# Reshaping a minibinder against shikimate kinase

A phenylalanine on one helix of shikimate kinase from Bacillales is the landmark of this site, and side chains from the first two helices of a 75-residue minibinder gather around it.

Target sequence: MANIFFIGFMGTGKSTVGRALTERIGWKFIDTDQEIVRREKRSIPEIFASQGEAYYRELESQVIADVARNDNQVVTTGGGAVLRRENLCHMRKNGFIISLHATPEAIIERVRNQSDRPLLQQGELTEQVHRLLRERAGLYDQADLIIDTTTLTVREIVEQILRAPNVPLR

Starting binder: DSAFEFALEIFFYFLMYPDGNDVSEEDVEEVLEFLERMLAGRGGSDPKKHRREFAEIIALFKELLRELRRRRRRR

Computed backbone of the complex, before any changes:
Amino acid sequence: MANIFFIGFMGTGKSTVGRALTERIGWKFIDTDQEIVRREKRSIPEIFASQGEAYYRELESQVIADVARNDNQVVTTGGGAVLRRENLCHMRKNGFIISLHATPEAIIERVRNQSDRPLLQQGELTEQVHRLLRERAGLYDQADLIIDTTTLTVREIVEQILRAPNVPLR
Amino acid sequence: DSAFEFALEIFFYFLMYPDGNDVSEEDVEEVLEFLERMLAGRGGSDPKKHRREFAEIIALFKELLRELRRRRRRR
């Protein structure tokens, strides 16, 4: 009985790594943000603008609780999933938690490389990422495995996961 | 925990566009209207406490909207 849950700040590569891991081990892939969108039939910005943060966090907790009842899934979670202790409790009951870390600068660079949108220069955005990571200090450390992805490729990250002791691959 | 933190998460959601989410001008406009209402004194979980940060994130969303409009004209 096992799931693998990915936590981490936005832009640390959870979805990319999660999909790559899924391909290697043959499990089902679940993105909790995509599951919320599917259930609500509304985009995440639309949910935020119409119902606000508290409503979104409740949907997020419901999805995590539901997903945690199944097995053999690679599950990626939103950057704010760690804000509610109950979410981590559900993940720990039936899963192995992997936290992906990266420096704010690496996060910003990955976002720029994935988007063809010109942005303001990253000084202000980098400061906001630093501030948010400080406010969430320790929350992303609540994991069974922590990987700093700053200088690693997706392949290297997946290989570290596969080699790590106690990862429930069987 | 706070509305500002969630607004920043939504901004990153828009930037992570290659994950298969379409970003529309209407979506960005809706989020801007919401953020501006919060800044104007909705009295939620500390919008006044974070007034400068709200102004900064609103400016980022306005730049995103300008970029989306510019790309529409190039097509």

The structures and binding effects described here, however plausible, are computed and have not been measured. Each round changes the parent, meaning the best binder so far, and is judged against it.

## Round 1: F34->Y

What does a hydroxyl on this helix 2 ring do?

Result: The variant is a better predicted binder and becomes the parent. Tyrosine lies against the target's F48 and A49, just as phenylalanine does, so the contacts leave the gain unexplained.

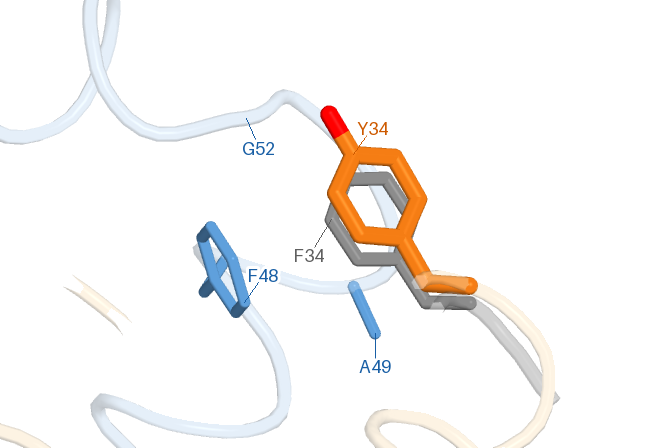
F34->Y beside F48, A49 and G52, with the old side chain gray, the new one orange and target residues blue. Here and below, any dashes link polar atoms that lie close in one sampled model; only those that persist from model to model count as bonds in the text.

## Round 2: D27->L

What happens when this helix 2 acid becomes a hydrocarbon?

Result: Predicted affinity is about the same, and the parent stays. Aspartate hydrogen-bonds to the target's S43 and touches P45, but sits near the negative E46. Leucine gives up the bond, sheds the charge and rests on P45 and E46. These effects may cancel.

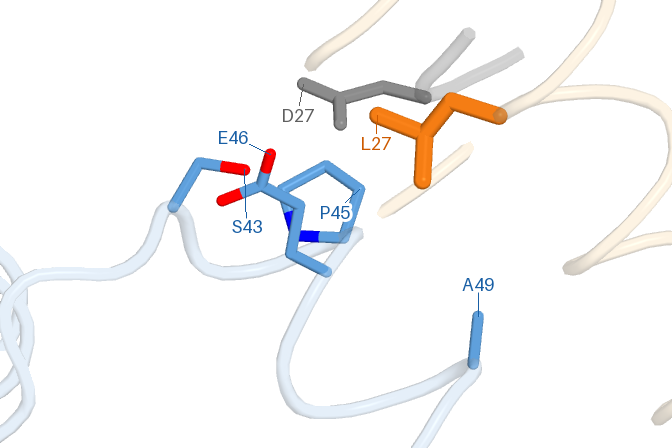
D27->L with target residues S43, P45, E46 and A49.

## Round 3: Y17->R

How does arginine fare in the loop after helix 1?

Result: The change is expected to enhance affinity and is kept. Tyrosine only grazes the target's Q34, and arginine finds no lasting partner. Elsewhere, binder L60 gains contact with target L125 while binder L15 loses target L119, but neither clearly accounts for the improvement.

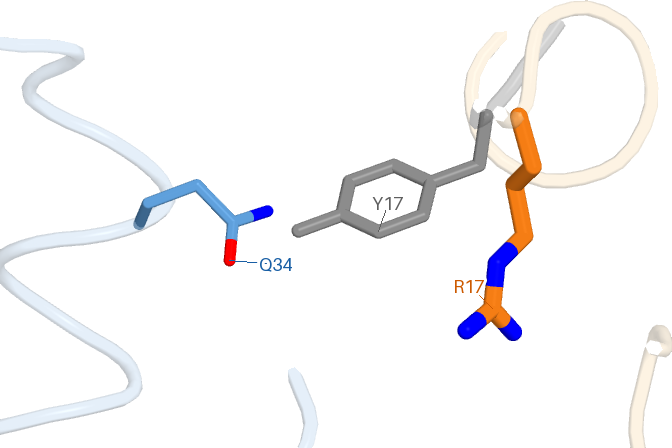
Y17->R with target residue Q34.

## Round 4: F6->Q

What follows from putting an amide in place of this helix 1 ring?

Result: This is a far poorer predicted binder, and it is dropped. Phenylalanine nestles among the target's I44, F48, E53, Y56 and R57. With glutamine, the binder has no reliably modelled placement. A polar amide is probably a poor fit for the nonpolar surfaces lining this niche.

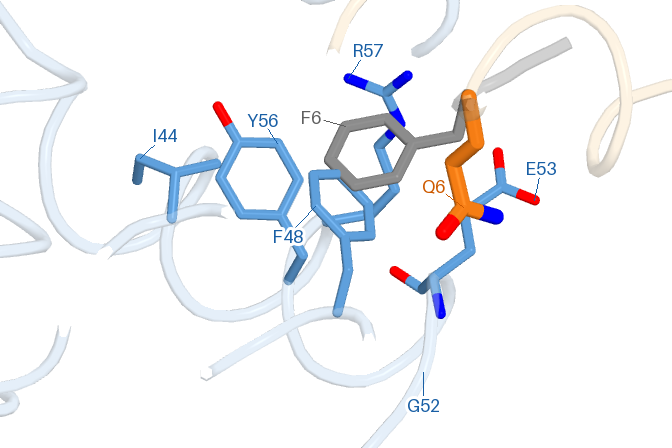
F6->Q with target residues I44, F48, G52, E53, Y56 and R57.

## Round 5: Y34->M

How does a flexible chain compare with the helix 2 tyrosine?

Result: Methionine is expected to reduce affinity sharply, so tyrosine stays. The new side chain reaches the target's F48 but misses A49, and binder A7 also loses F48. A flat ring may cover this patch more fully.

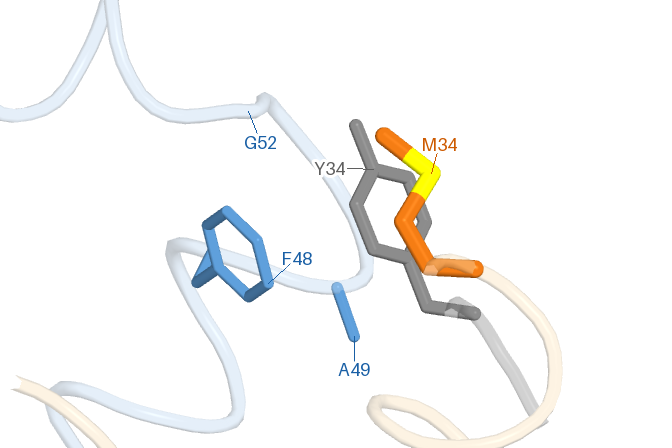
Y34->M with target residues F48, A49 and G52.

## Round 6: F6->D/F12->M

What happens when two helix 1 rings become an acid and a thioether?

Result: The pair makes a poorer predicted binder and is discarded. The binder shifts on the target. Aspartate loses the old ring's packing and sits near the target's like-charged E53. Methionine touches target V129 and L133, whereas F12 spans M10, I107, V111, L125 and V129. Either change could be responsible.

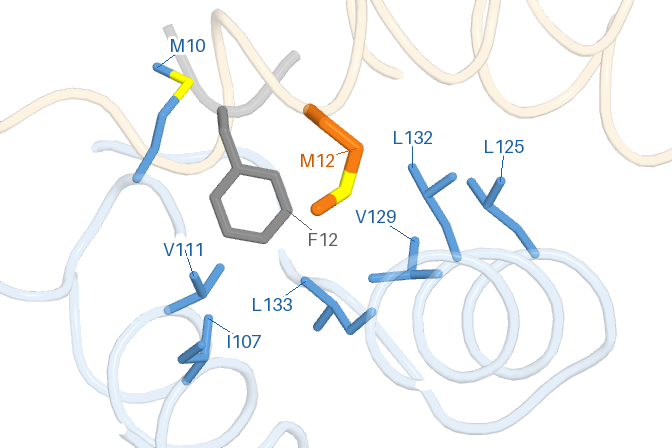
F12->M with target residues M10, I107, V111, L125, V129, L132 and L133.

## Round 7: Y34->L

What about a branched hydrocarbon at binder position 34?

Result: Leucine gives a far poorer predicted binder and is set aside. Like methionine, it keeps the target's F48 and loses A49. Binder A7 and L35 also come away from F48. Hydrophobicity alone seems insufficient here.

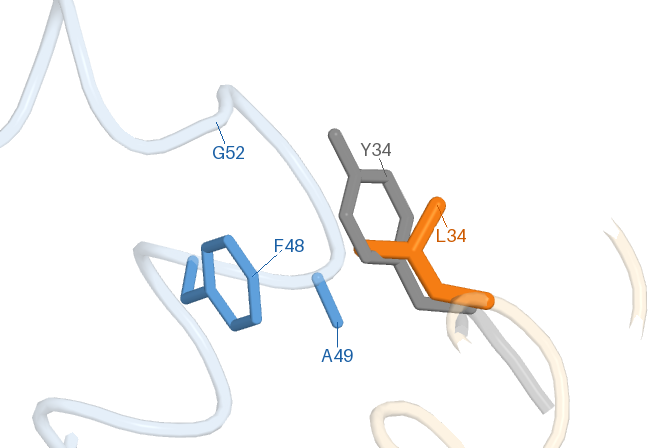
Y34->L with target residues F48, A49 and G52.

## Round 8: Y34->H

How does a smaller, polar ring do at the same position?

Result: Expected affinity is essentially unchanged, and tyrosine remains. Histidine touches both F48 and A49 of the target and hydrogen-bonds to the A49 backbone. Every ring tried here reaches both residues, which suggests that a flat shape matters more than greasiness.

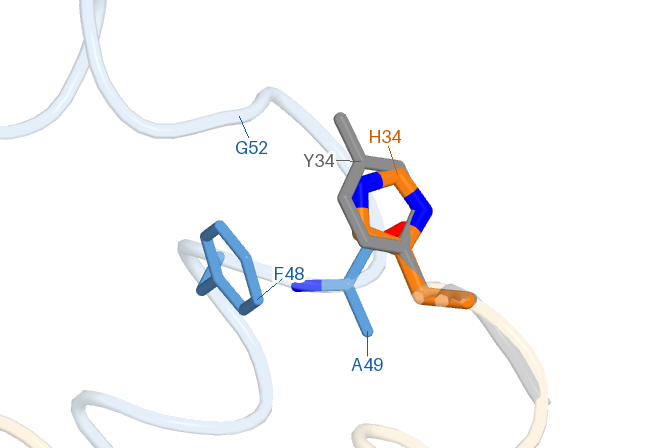
Y34->H with target residues F48, A49 and G52.

## Round 9: E5->L/Y34->F

What comes of a leucine early in helix 1, together with the original helix 2 phenylalanine?

Result: Together they are expected to reduce affinity, and neither is kept. Binder E5 forms a salt bridge with target R131, touches L132 and lies near the negative E135. Leucine rests against all three but cannot form the bridge. F34 retains target F48 and A49, yet it undoes round 1, so the loss cannot be pinned on leucine.

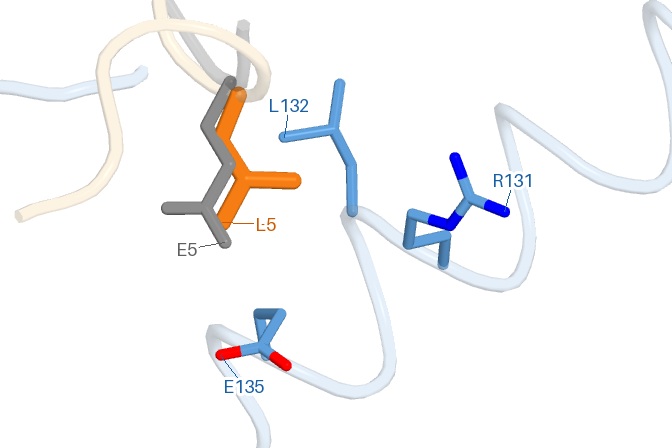
E5->L with target residues R131, L132 and E135.

## Round 10: E5->D/F6->M

How do a shorter acid and a methionine fare side by side in helix 1?

Result: This combination is a better predicted binder and becomes the parent. Aspartate preserves the bridge to target R131 and the contact with L132. Methionine touches target F48, E53 and Y56, though it no longer reaches I44 or R57. The contacts do not explain the gain, and neither change can take sole credit. Binder position 6 can evidently do without a ring, perhaps provided it stays nonpolar.

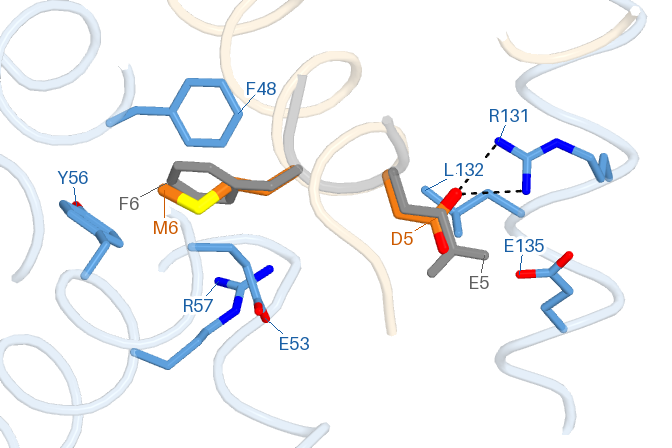
E5->D/F6->M with target residues F48, E53, Y56, R57, R131, L132 and E135.

## Round 11: E53->D

What does shortening the binder's own E53, in helix 3, do?

Result: It is expected to reduce affinity, so glutamate stays. Glutamate lies along target R131 and makes a backbone hydrogen bond with Q128. Aspartate trades these for a salt bridge to R131, while binder D5 loses its bridge to that arginine. The new bridge may merely displace the old one.

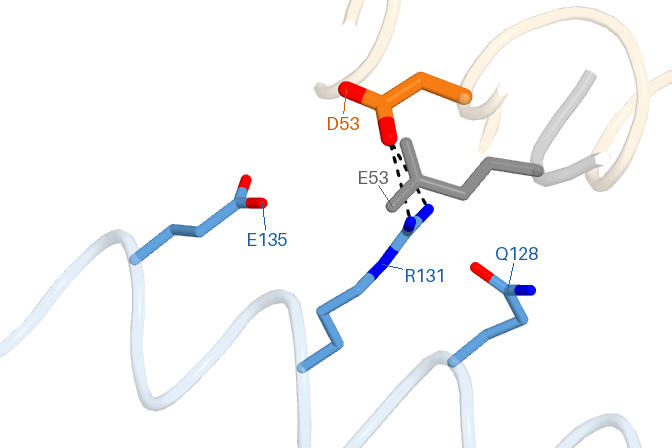
Binder E53->D with target residues Q128, R131 and E135.

## Round 12: L8->F

How does a bulkier side chain do at this helix 1 position?

Result: The variant is a poorer predicted binder and is not kept. Leucine touches the target's Q128 and L132. Phenylalanine keeps Q128 but exchanges L132 for L125 and V129, while binder F11 and L60 both lose L125. The ring may be crowding out its neighbors.

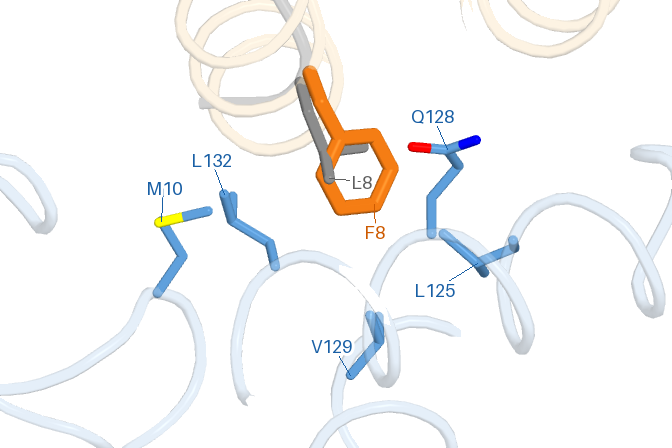
L8->F with target residues M10, L125, Q128, V129 and L132.

## Round 13: E53->D/E56->S

What happens when both of these helix 3 glutamates shrink?

Result: A poorer predicted binder emerges, and the parent stands. Binder D53 has no consistent target partner. Binder E56 hydrogen-bonds to target Q128 near the like-charged E127, whereas serine bonds to E124. Since E53->D is unfavorable by itself, it is the likelier cause.

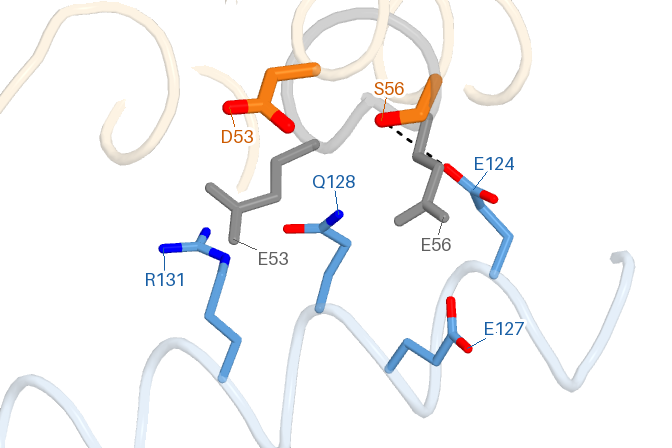
Binder E53->D/E56->S with target residues E124, E127, Q128 and R131.

## Round 14: D27->E/E56->S

How does the same serine fare alongside a longer acid in helix 2?

Result: The pair is expected to enhance affinity, and both changes carry forward. Binder E27 keeps aspartate's hydrogen bond to target S43 and its contact with P45, still close to E46. Serine now preserves the bond to target Q128 without placing a charge near E127. That relief may help, but neither change is tested alone.

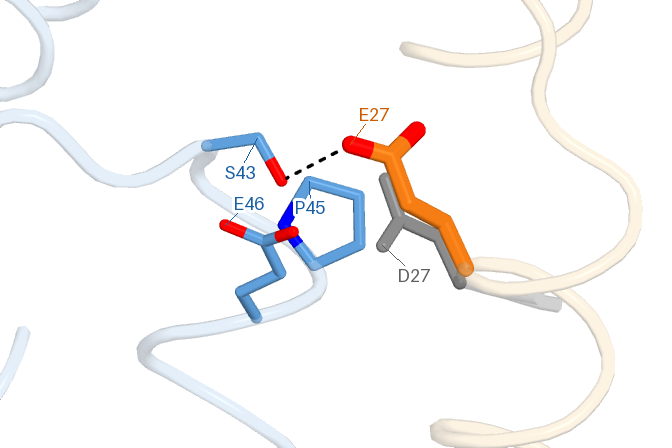
D27->E with target residues S43, P45 and E46.

## Round 15: F4->V/L15->E

What do a smaller hydrocarbon and a new acid do at opposite ends of helix 1?

Result: Predicted binding holds roughly level, so the parent is retained. Binder F4 rests on target R131, which valine only brushes. Binder L15 touches target V111, S115 and L120. Glutamate keeps V111, hydrogen-bonds to S115 and forms a salt bridge with R117. The polar gains may offset the lost packing.

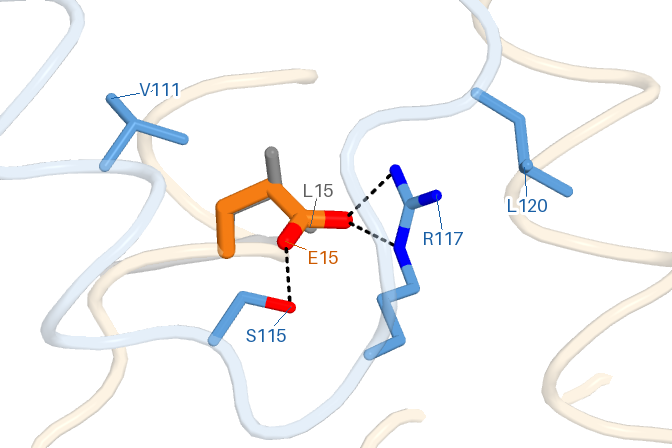
L15->E with target residues V111, S115, R117 and L120.

## The final design

The best design comes from round 14 and carries E5->D/F6->M/Y17->R/D27->E/F34->Y/E56->S. It is a far better predicted binder than the start, with a confidently modelled interface.

Final binder: DSAFDMALEIFFYFLMRPDGNDVSEEEVEEVLEYLERMLAGRGGSDPKKHRREFASIIALFKELLRELRRRRRRR

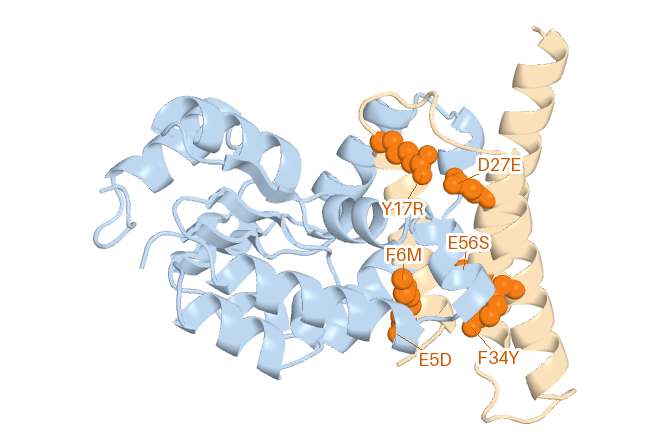
The whole final complex, with the target pale blue, the binder pale orange and side chains that differ from the start as orange spheres.

## What this target wants

The predictions favor close packing around the target's F48, supplied by binder M6, A7, I10, V31, Y34 and L35. Position 34 does best with a ring that also reaches target A49, either tyrosine or histidine. Position 6 suits methionine or phenylalanine.

Binder L8, F11, F12 and L15 cover a second nonpolar patch that includes target M10, V111, L120, L125 and L132. Leucine is preferred to phenylalanine at position 8.

Among polar contacts, the best model pairs binder D5 with target R131, E9 with R57 and R136, E27 with S43, and S56 with Q128, though their separate contributions are unresolved. It also keeps glutamate at binder position 53 and arginine at 17, the latter for no evident interface reason.

The predictions argue against leucine or methionine at binder position 34, glutamine and probably aspartate at 6, and aspartate at 53. A new salt bridge is worth judging by what it displaces as well as what it adds.